Q: The target is a putative two-component system response regulator from Actinomycetes: MEGDAPIRFCVIDDHDIVLLGLEAMAEREPDLVFAGGAATVEEGRRLVARERPDVLLLDLRLDGRNSFDLCREVRADYPEIAIVMFTAFGNEELLATAIKAGATGYALKDASTAGLPEILRAVRRDGAYFDPRIANAALMAGMGSSGPTVLSERELTIVKLVAEGADNHEIAEQVHVSTHMVKFHVGTLLRRYGARTRTELVRVLMERHLI

The starting binder is a nanobody: EVQLVESGGGLVQPGGSLRLSCAASGRLDRIIYMAWYRQAPGKGRELVAGINRAGDTQYADSVKGRFTISRDNAKNTLYLQMNSLRPEDTAVYYCVALPLRPQGGGLPTHELVVYWGQGTLVTVSS

Predicted complex (target, then binder):
């Protein structure tokens, strides 16, 4: 029976101590198998393709960037793998973003290693795990049936180009829209995040790990 | 559609106990979180207690040690055992569920949806 098999999991995290700690944790738990770790997006991509784990623990930040693009890729290519964001912090927008990217779990690193085996077991048993504090934050923000707002693919592309110093003409060329539409999108983002300037917008989004 | 039906509210004296129940029905793909919120007259809604599917709980400071949240995942039913009730616990108590629904349109991903119950009145008064 597949439900009786050990839970095979991989972790992608650029902190060696996290990888070592999870391997040591798995050695103490007979129903858990650490199938490998990776420290970069490229190593992680190869690891997942090779090991095809039951659960992927995916750090939110990998080398100064968020990991949502990798999350989308893994979901698209391996729909059977349960992807759990494993991160030091969270909020309602990050949770909503993770779910739309294909994650079915969101766990906070503030839990001891004693807590993570039960999270992995919950994912195997229920198909999902979400920290109650983060779930409650998303409930509060969602006030109705819609859920929290998430940056669209176009908005994300625009913000990344703004962060690289592109002007509106350069952005318009890259995303194939008018400069008027770029101004509209940037203006909307400024209001949404309470920023007065493009520099402030980028700072807020980086501080919230949305870029 | 998801429907939430609360029961168990009523009038009770200070120091008394009540047990609230909330049954969830309808299309329930995966309810990842359920909670009790309350709204006292003239106040906003506030969290009382929440529980995820794994059984991890959180409580408002004002109810810790007096209230116990639990859920029956097989029945999709949420409970709130309220002990040592005080007049300030008087409120309409709402059941809330956060299911993880498929996004649709051929997409392999999910979205969050929030459902609220109609509420049940708890009055703590001599």
């Amino acid at each position: 029976m597949e439900g009786d098999a050990p839970i095979r999991f991989c972790v992608i995290d650029d902190h060696d101590i996290v990888l070592l700690g999870l391997e040591a944790m798995a050695e103490r738990e007979p129903d858990l198998v650490f199938a490998g770790g990776a420290a970069t997006v490229e190593e992680g991509r190869r690891l997942v393709a090779r090991e095809r784990p039951d659960v992927l623990l995916l750090d939110l930040r990998l080398d100064g960037r968020n990991s949502f693009d990798l999350c989308r890729e893994v979901r698209a290519d391996y729909p059977e793998i349960a992807i759990v964001m494993f991160t030091a912090f969270g909020n309602e927008e990050l949770l909503a973003t993770a779910i739309k990217a294909g994650a079915t779990g969101y766990a906070l690193k503030d839990a001891s290693t004693a807590g993570l085996p039960e999270i992995l077991r919950a994912v195997r048993r229920d198909g999902a795990y979400f920290d109650p504090r983060i779930a409650n934050a998303a409930l509060m923000a969602g006030m109705g049936s819609s859920g929290p707002t998430v940056l669209s693919e176009r908005e994300l592309t625009i913000v990344k180009l703004v962060a690289e110093g592109a002007d509106n003409h350069e952005i318009a060329e890259q995303v194939h829209v008018s400069t008027h539409m770029v101004k509209f999108h940037v203006g909307t983002l400024l209001r949404r995040y309470g920023a007065r300037t493009r520099t402030e917008l980028v700072r807020v989004l980086m501080e919230r790990h949305l870029i | 559609e998801v429907q939430l039906v609360e029961s168990g509210g009523g009038l009770v004296q200070p120091g008394g106990s009540l047990r609230l129940s909330c049954a969830a029905s309808g299309r329930l793909d995966r309810i990842i979180y359920m909670a009790w919120y309350r709204q006292a007259p003239g106040k906003g809604r506030e969290l009382v207690a929440g529980i995820n599917r794994a059984g991890d709980t959180q409580y408002a400071d004002s109810v810790k040690g007096r209230f116990t949240i639990s859920r029956d995942n097989a029945k999709n039913t949420l409970y709130l055992q309220m002990n040592s009730l005080r007049p300030e616990d008087t409120a309409v108590y709402y059941c809330v569920a956060l299911p993880l629904r498929p996004q649709g349109g051929g997409l392999p991903t999910h979205e969050l949806v929030v459902y609220w119950g109609q509420g049940t009145l708890v009055t703590v008064s001599s």

Where do they meet?

A: Mainly on the target's loop at Tyr129 to Asp131 and the following helical stretch, from Pro132 onward. The binder's CDR3 also reaches a helix bearing target Ile99 and Lys100. Numbering is sequential along each chain, not by an antibody scheme. All structures and outcomes here are computed rather than measured, so real binding may differ.

Q: Binder Asn52, in CDR2, hydrogen-bonds to the backbone of target Phe130 and touches Pro132. How does Asn52→Trp compare with the starting design?

A: It probably performs far worse. No reliable binding pose emerges, which suggests that an indole cannot fit where the small amide meets the backbone.

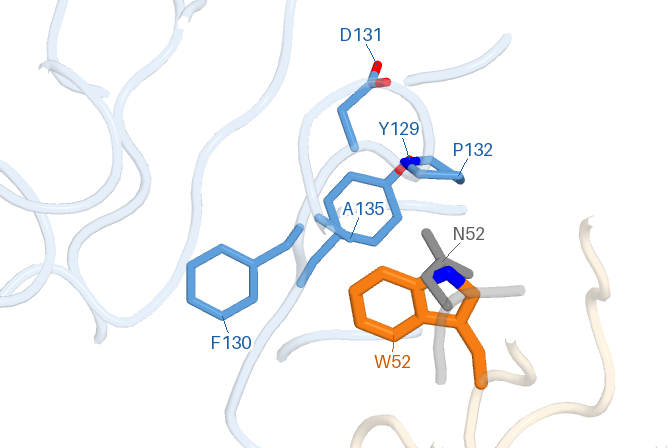
Asn52→Trp, with the old side chain gray, the new one orange, and target residues including Phe130 and Pro132 blue. Here and below, any dashes link polar atoms that lie close in one sampled model; the text follows the consensus of the predictions, so the two can differ.

Q: Binder Tyr33, in CDR1, lies against target Pro132, Ala135, Asn136 and Leu139, hydrogen-bonding to Asn136. Does Tyr33→Val compromise recognition?

A: No, predicted recognition is about the same. Valine touches only Ala135, so a small nonpolar group may suffice. The incumbent, meaning the best design so far, keeps tyrosine.

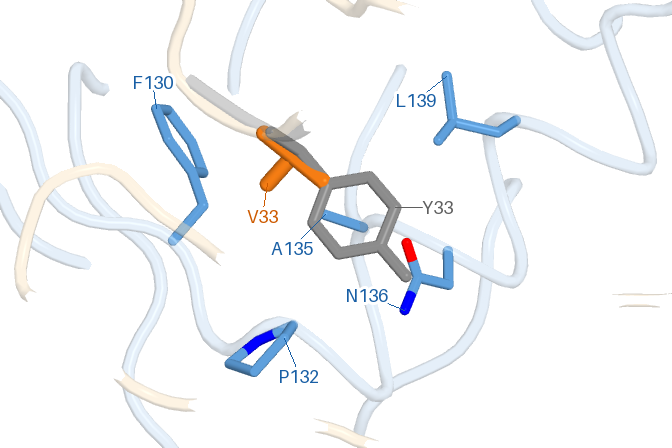
Tyr33→Val beside target Pro132, Ala135, Asn136 and Leu139.

Q: Binder Leu98, in CDR3, rests on target Ala135. If we make Leu98→Tyr, do we lose affinity?

A: Yes, predicted affinity falls. The variant cannot be placed with confidence, perhaps because the larger, rigid ring crowds the helix.

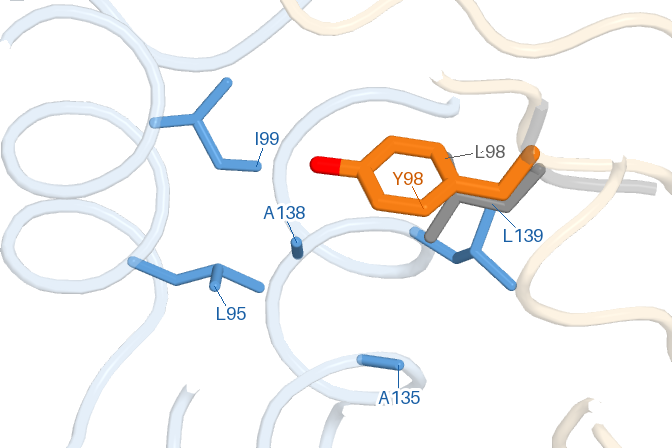
Leu98→Tyr near target Ile99, Ala135 and Leu139.

Q: Binder His110, in CDR3, only grazes target Ile99 and Lys100. Does the His110→Phe variant bind less or more avidly than the incumbent?

A: More avidly, by prediction, and the mutation is carried forward. Phenylalanine contacts target Arg75, Ile99, Gly102 and Thr104, with a backbone-to-backbone hydrogen bond to Ile99. A less polar ring plausibly settles more readily against this patch.

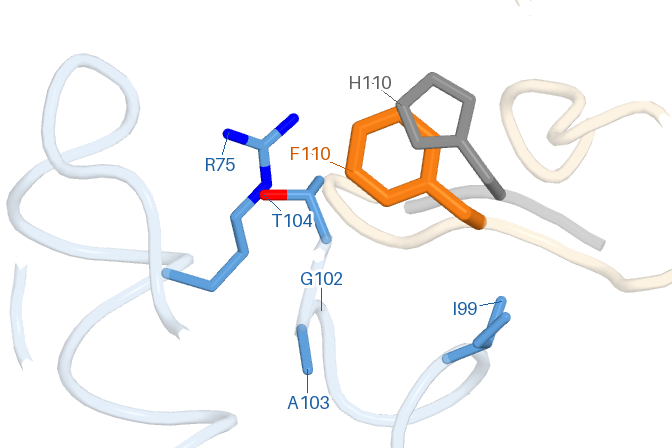
His110→Phe among target Arg75, Ile99, Gly102 and Thr104.

Q: Binder Val113, in CDR3, has no lasting target contact. How does Val113→Asp fare?

A: It probably matches the incumbent, which stays. Aspartate finds no steady partner either, and its charge may simply remain in water.

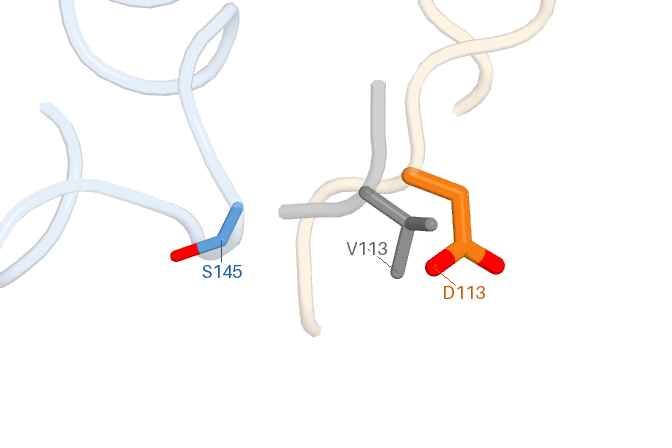
Val113→Asp near target Ser145.

Q: Binder Leu98 now touches both Ala135 and Leu139 on the target. Does Leu98→Pro compromise recognition?

A: Yes, predicted recognition suffers badly. Proline keeps the Leu139 contact but loses Ala135. It also restricts the backbone and removes an amide hydrogen, which could distort the base of CDR3.

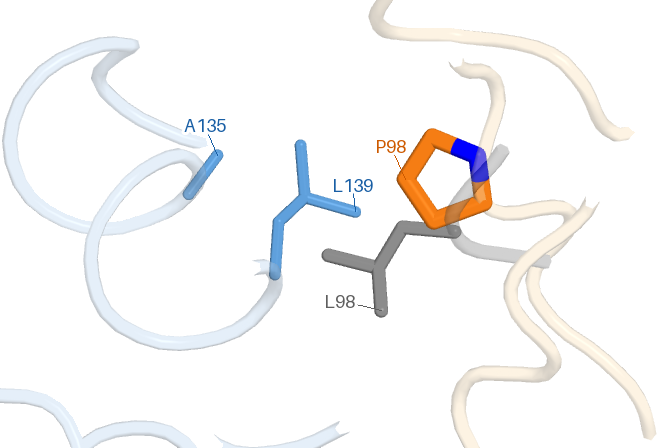
Leu98→Pro beside target Ala135 and Leu139.

Q: Next along the binder, Pro99 makes no steady target contact. Does Pro99→Ser cost affinity?

A: No, a gain is predicted, and serine joins Phe110 in the incumbent. Serine makes no steady contact either, and binder Phe110 loses its packing against target Arg75 and Thr104. The contacts do not explain the gain, though a freer loop backbone might.

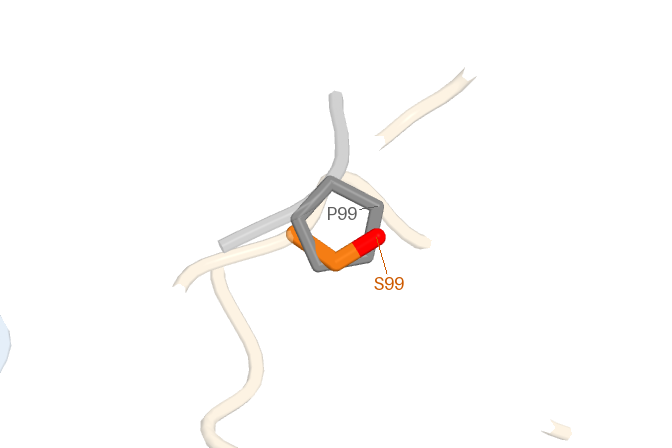
Pro99→Ser, with no target residue close enough to draw.

Q: Binder Asp56, in CDR2, hydrogen-bonds to target Tyr129 and touches both it and Pro132. Does Asp56→Leu make binding less or more avid?

A: Less avid, in the prediction. Leucine retains only Pro132, and its hydrocarbon side chain cannot accept a hydrogen bond from tyrosine, the likely cause.

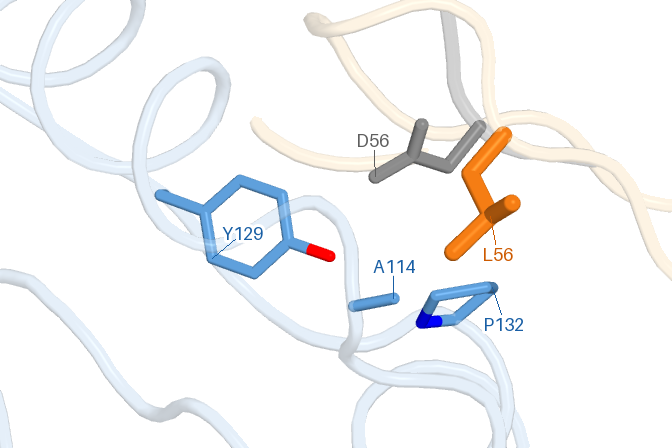
Asp56→Leu beside target Tyr129 and Pro132.

Q: Binder Tyr33 still covers target Pro132, Ala135, Asn136 and Leu139. Evaluate Tyr33→Asn against the incumbent.

A: It probably underperforms. Asparagine touches Ala135 and hydrogen-bonds to Asn136, while binder Tyr37 shifts its hydrogen bond to that residue's backbone. Since valine is tolerated, the trouble seems to be polarity more than lost bulk.

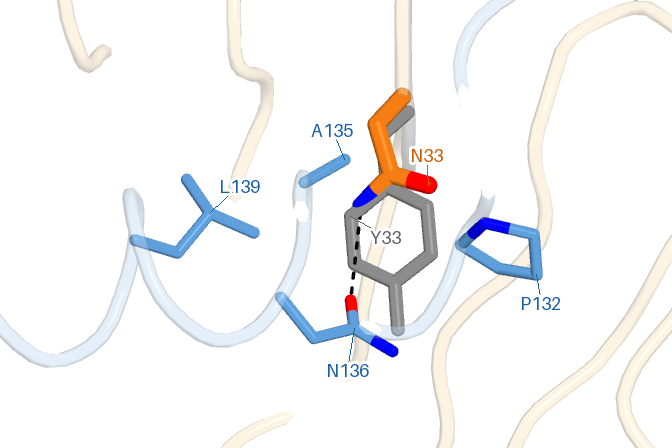
Tyr33→Asn facing target Pro132, Ala135, Asn136 and Leu139.

Q: Binder Gln103, in CDR3, leans on target Lys100. Does Gln103→Asp compromise recognition?

A: No, recognition is expected to stay about level, and glutamine remains. Aspartate forms a salt bridge with Lys100, but the cost of stripping water from both charges may cancel the benefit.

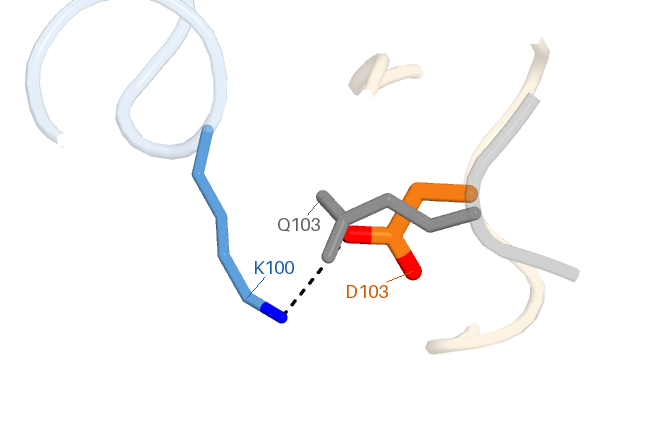
Gln103→Asp beside target Lys100.

Q: Binder Asn52 retains its hydrogen bond to the backbone of target Phe130. If we make Asn52→Asp, do we lose affinity?

A: Yes, predicted affinity falls sharply, and no dependable pose is found. Aspartate has nearly the same shape but cannot donate a side-chain hydrogen bond, so it may set a negative charge against a backbone carbonyl.

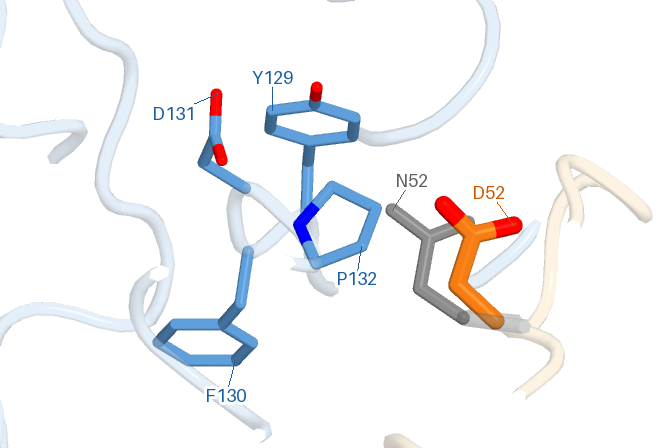
Asn52→Asp near target Phe130, Asp131 and Pro132.

Q: Back at binder Tyr33, against target Pro132, Ala135, Asn136 and Leu139, does Tyr33→Trp bind less or more avidly?

A: Much less avidly, by prediction. Tryptophan touches the same residues, so those contacts do not explain the drop. Its bulk may strain the fit nearby, where binder Asp56 stops packing against target Tyr129.

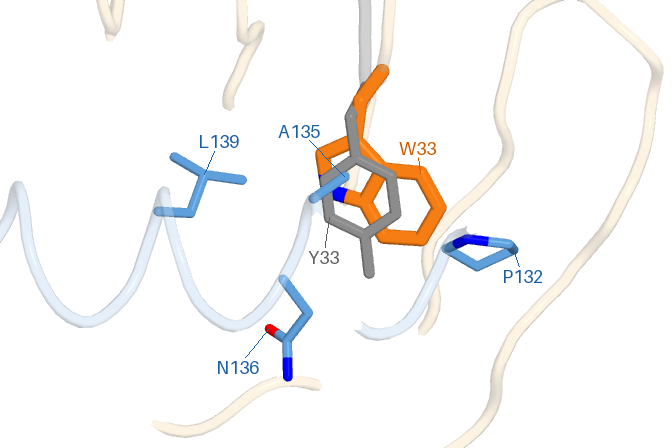
Tyr33→Trp facing target Pro132, Ala135, Asn136 and Leu139.

Q: Binder Phe110 now only brushes target Ile99 and Lys100. How does Phe110→Tyr compare?

A: It probably matches the incumbent, so phenylalanine stays. Tyrosine lightly touches target Arg75, Ile99, Lys100 and Thr104, and its hydroxyl seems to matter little at such a loose contact.

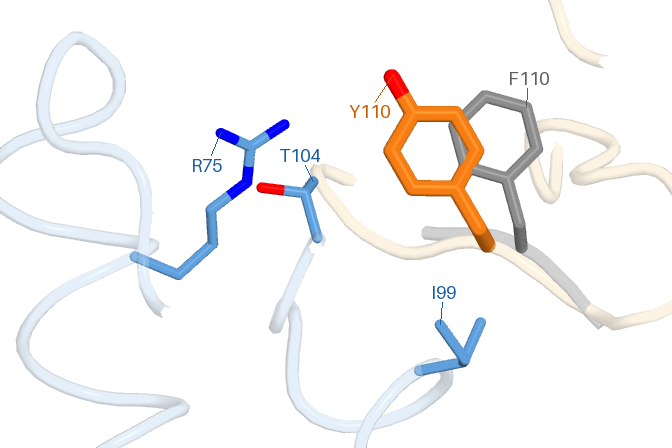
Phe110→Tyr near target Arg75, Ile99 and Thr104.

Q: Binder Asp56 has its hydrogen bond to target Tyr129 and its contact with Pro132. Does Asp56→Ser compromise recognition?

A: Yes, modelled recognition weakens. Like leucine, serine keeps only Pro132. Polarity alone appears insufficient, and engaging Tyr129 may take aspartate's reach or charge.

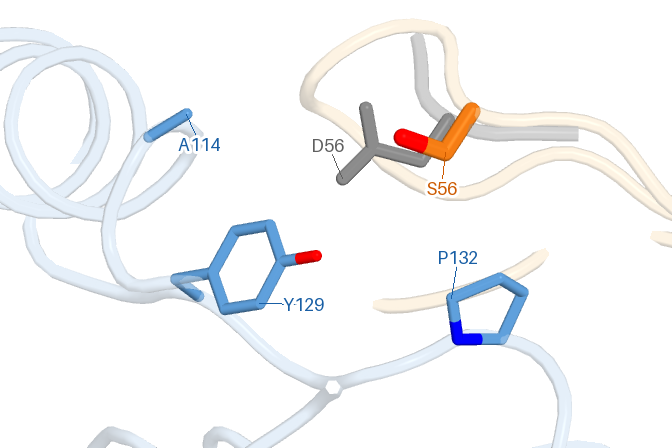
Asp56→Ser beside target Tyr129 and Pro132.

Q: Does Asn52→Val, at the binder position bonded to the backbone of target Phe130, cost affinity?

A: Yes, affinity is predicted to fall. Valine touches target Pro132 but loses the hydrogen bond. Being compact and uncharged may make it less damaging than tryptophan or aspartate.

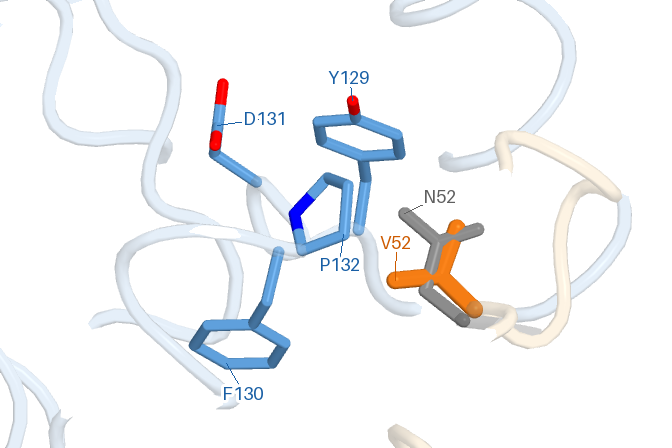
Asn52→Val near target Phe130 and Pro132.

Q: Binder Val114, in CDR3, sits against target Leu139. Is Val114→Leu less or more avid than the incumbent?

A: It is expected to be less avid. Leucine keeps Leu139 and also reaches target Gly142, but the longer side chain may nudge the binder out of position.

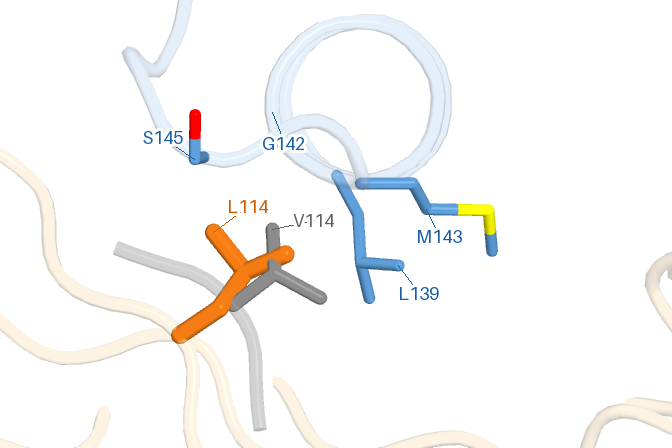
Val114→Leu beside target Leu139, Gly142 and Met143.

Q: Evaluate Val114→Thr, at that same contact with target Leu139.

A: It probably matches the incumbent, which keeps valine. Threonine preserves the contact and shares valine's branched shape, suggesting that size and shape count more here than hydrophobicity.

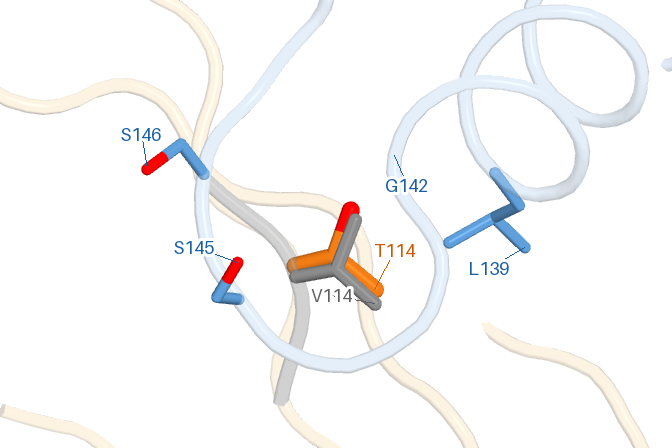
Val114→Thr beside target Leu139 and Gly142.

Q: Binder Gln58, in CDR2, currently touches target Arg133. Does Gln58→Leu compromise recognition?

A: No, predicted recognition improves, and leucine is kept. It contacts target Pro132, Arg133 and Asn136, while binder Tyr33 regains its hydrogen bond to Asn136. Leucine likely suits the proline ring and the carbon portions of the neighboring polar side chains.

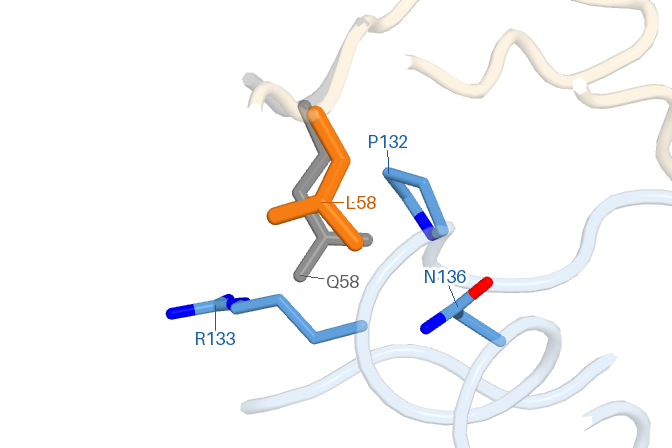
Gln58→Leu against target Pro132, Arg133 and Asn136.

Q: Which variant ranks best overall?

A: Gln58→Leu/Pro99→Ser/His110→Phe, which is predicted to be far better than the start and has a confidently modelled interface: EVQLVESGGGLVQPGGSLRLSCAASGRLDRIIYMAWYRQAPGKGRELVAGINRAGDTLYADSVKGRFTISRDNAKNTLYLQMNSLRPEDTAVYYCVALSLRPQGGGLPTFELVVYWGQGTLVTVSS

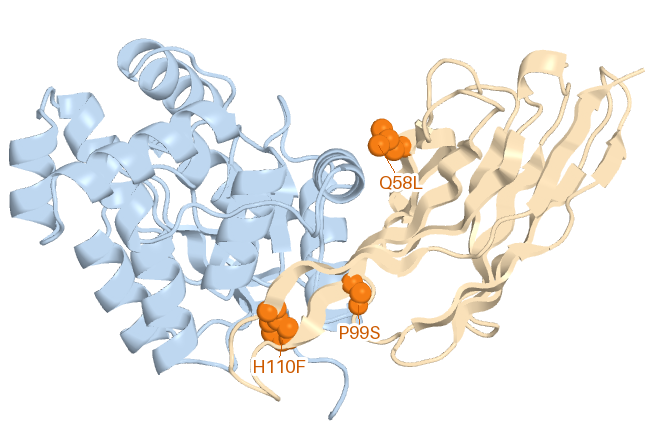
The whole final complex, with the target pale blue, the binder pale orange and the side chains changed by Gln58→Leu/Pro99→Ser/His110→Phe as orange spheres.

Q: What does this target want from a binder?

A: At the target's loop, the predictions favor precise polar partners: binder Asn52 for the Phe130 backbone and binder Asp56 for Tyr129. Along the following helix they favor well-fitted packing, with leucine at binder positions 58 and 98, tyrosine or valine at 33, and valine or threonine at 114. Framework Tyr37 supports this face by hydrogen-bonding to target Asn136.

Near target Ile99, where binder Leu100 and Leu112 also rest, they prefer phenylalanine or tyrosine to histidine at binder position 110. Serine is preferred to proline at binder position 99, despite having no steady contact.

In the binder, they disfavor extra bulk at 33, 52, 98 and 114, asparagine at 33, proline at 98, and replacements that give up the hydrogen bonds at 52 or 56, even the similarly shaped aspartate at 52.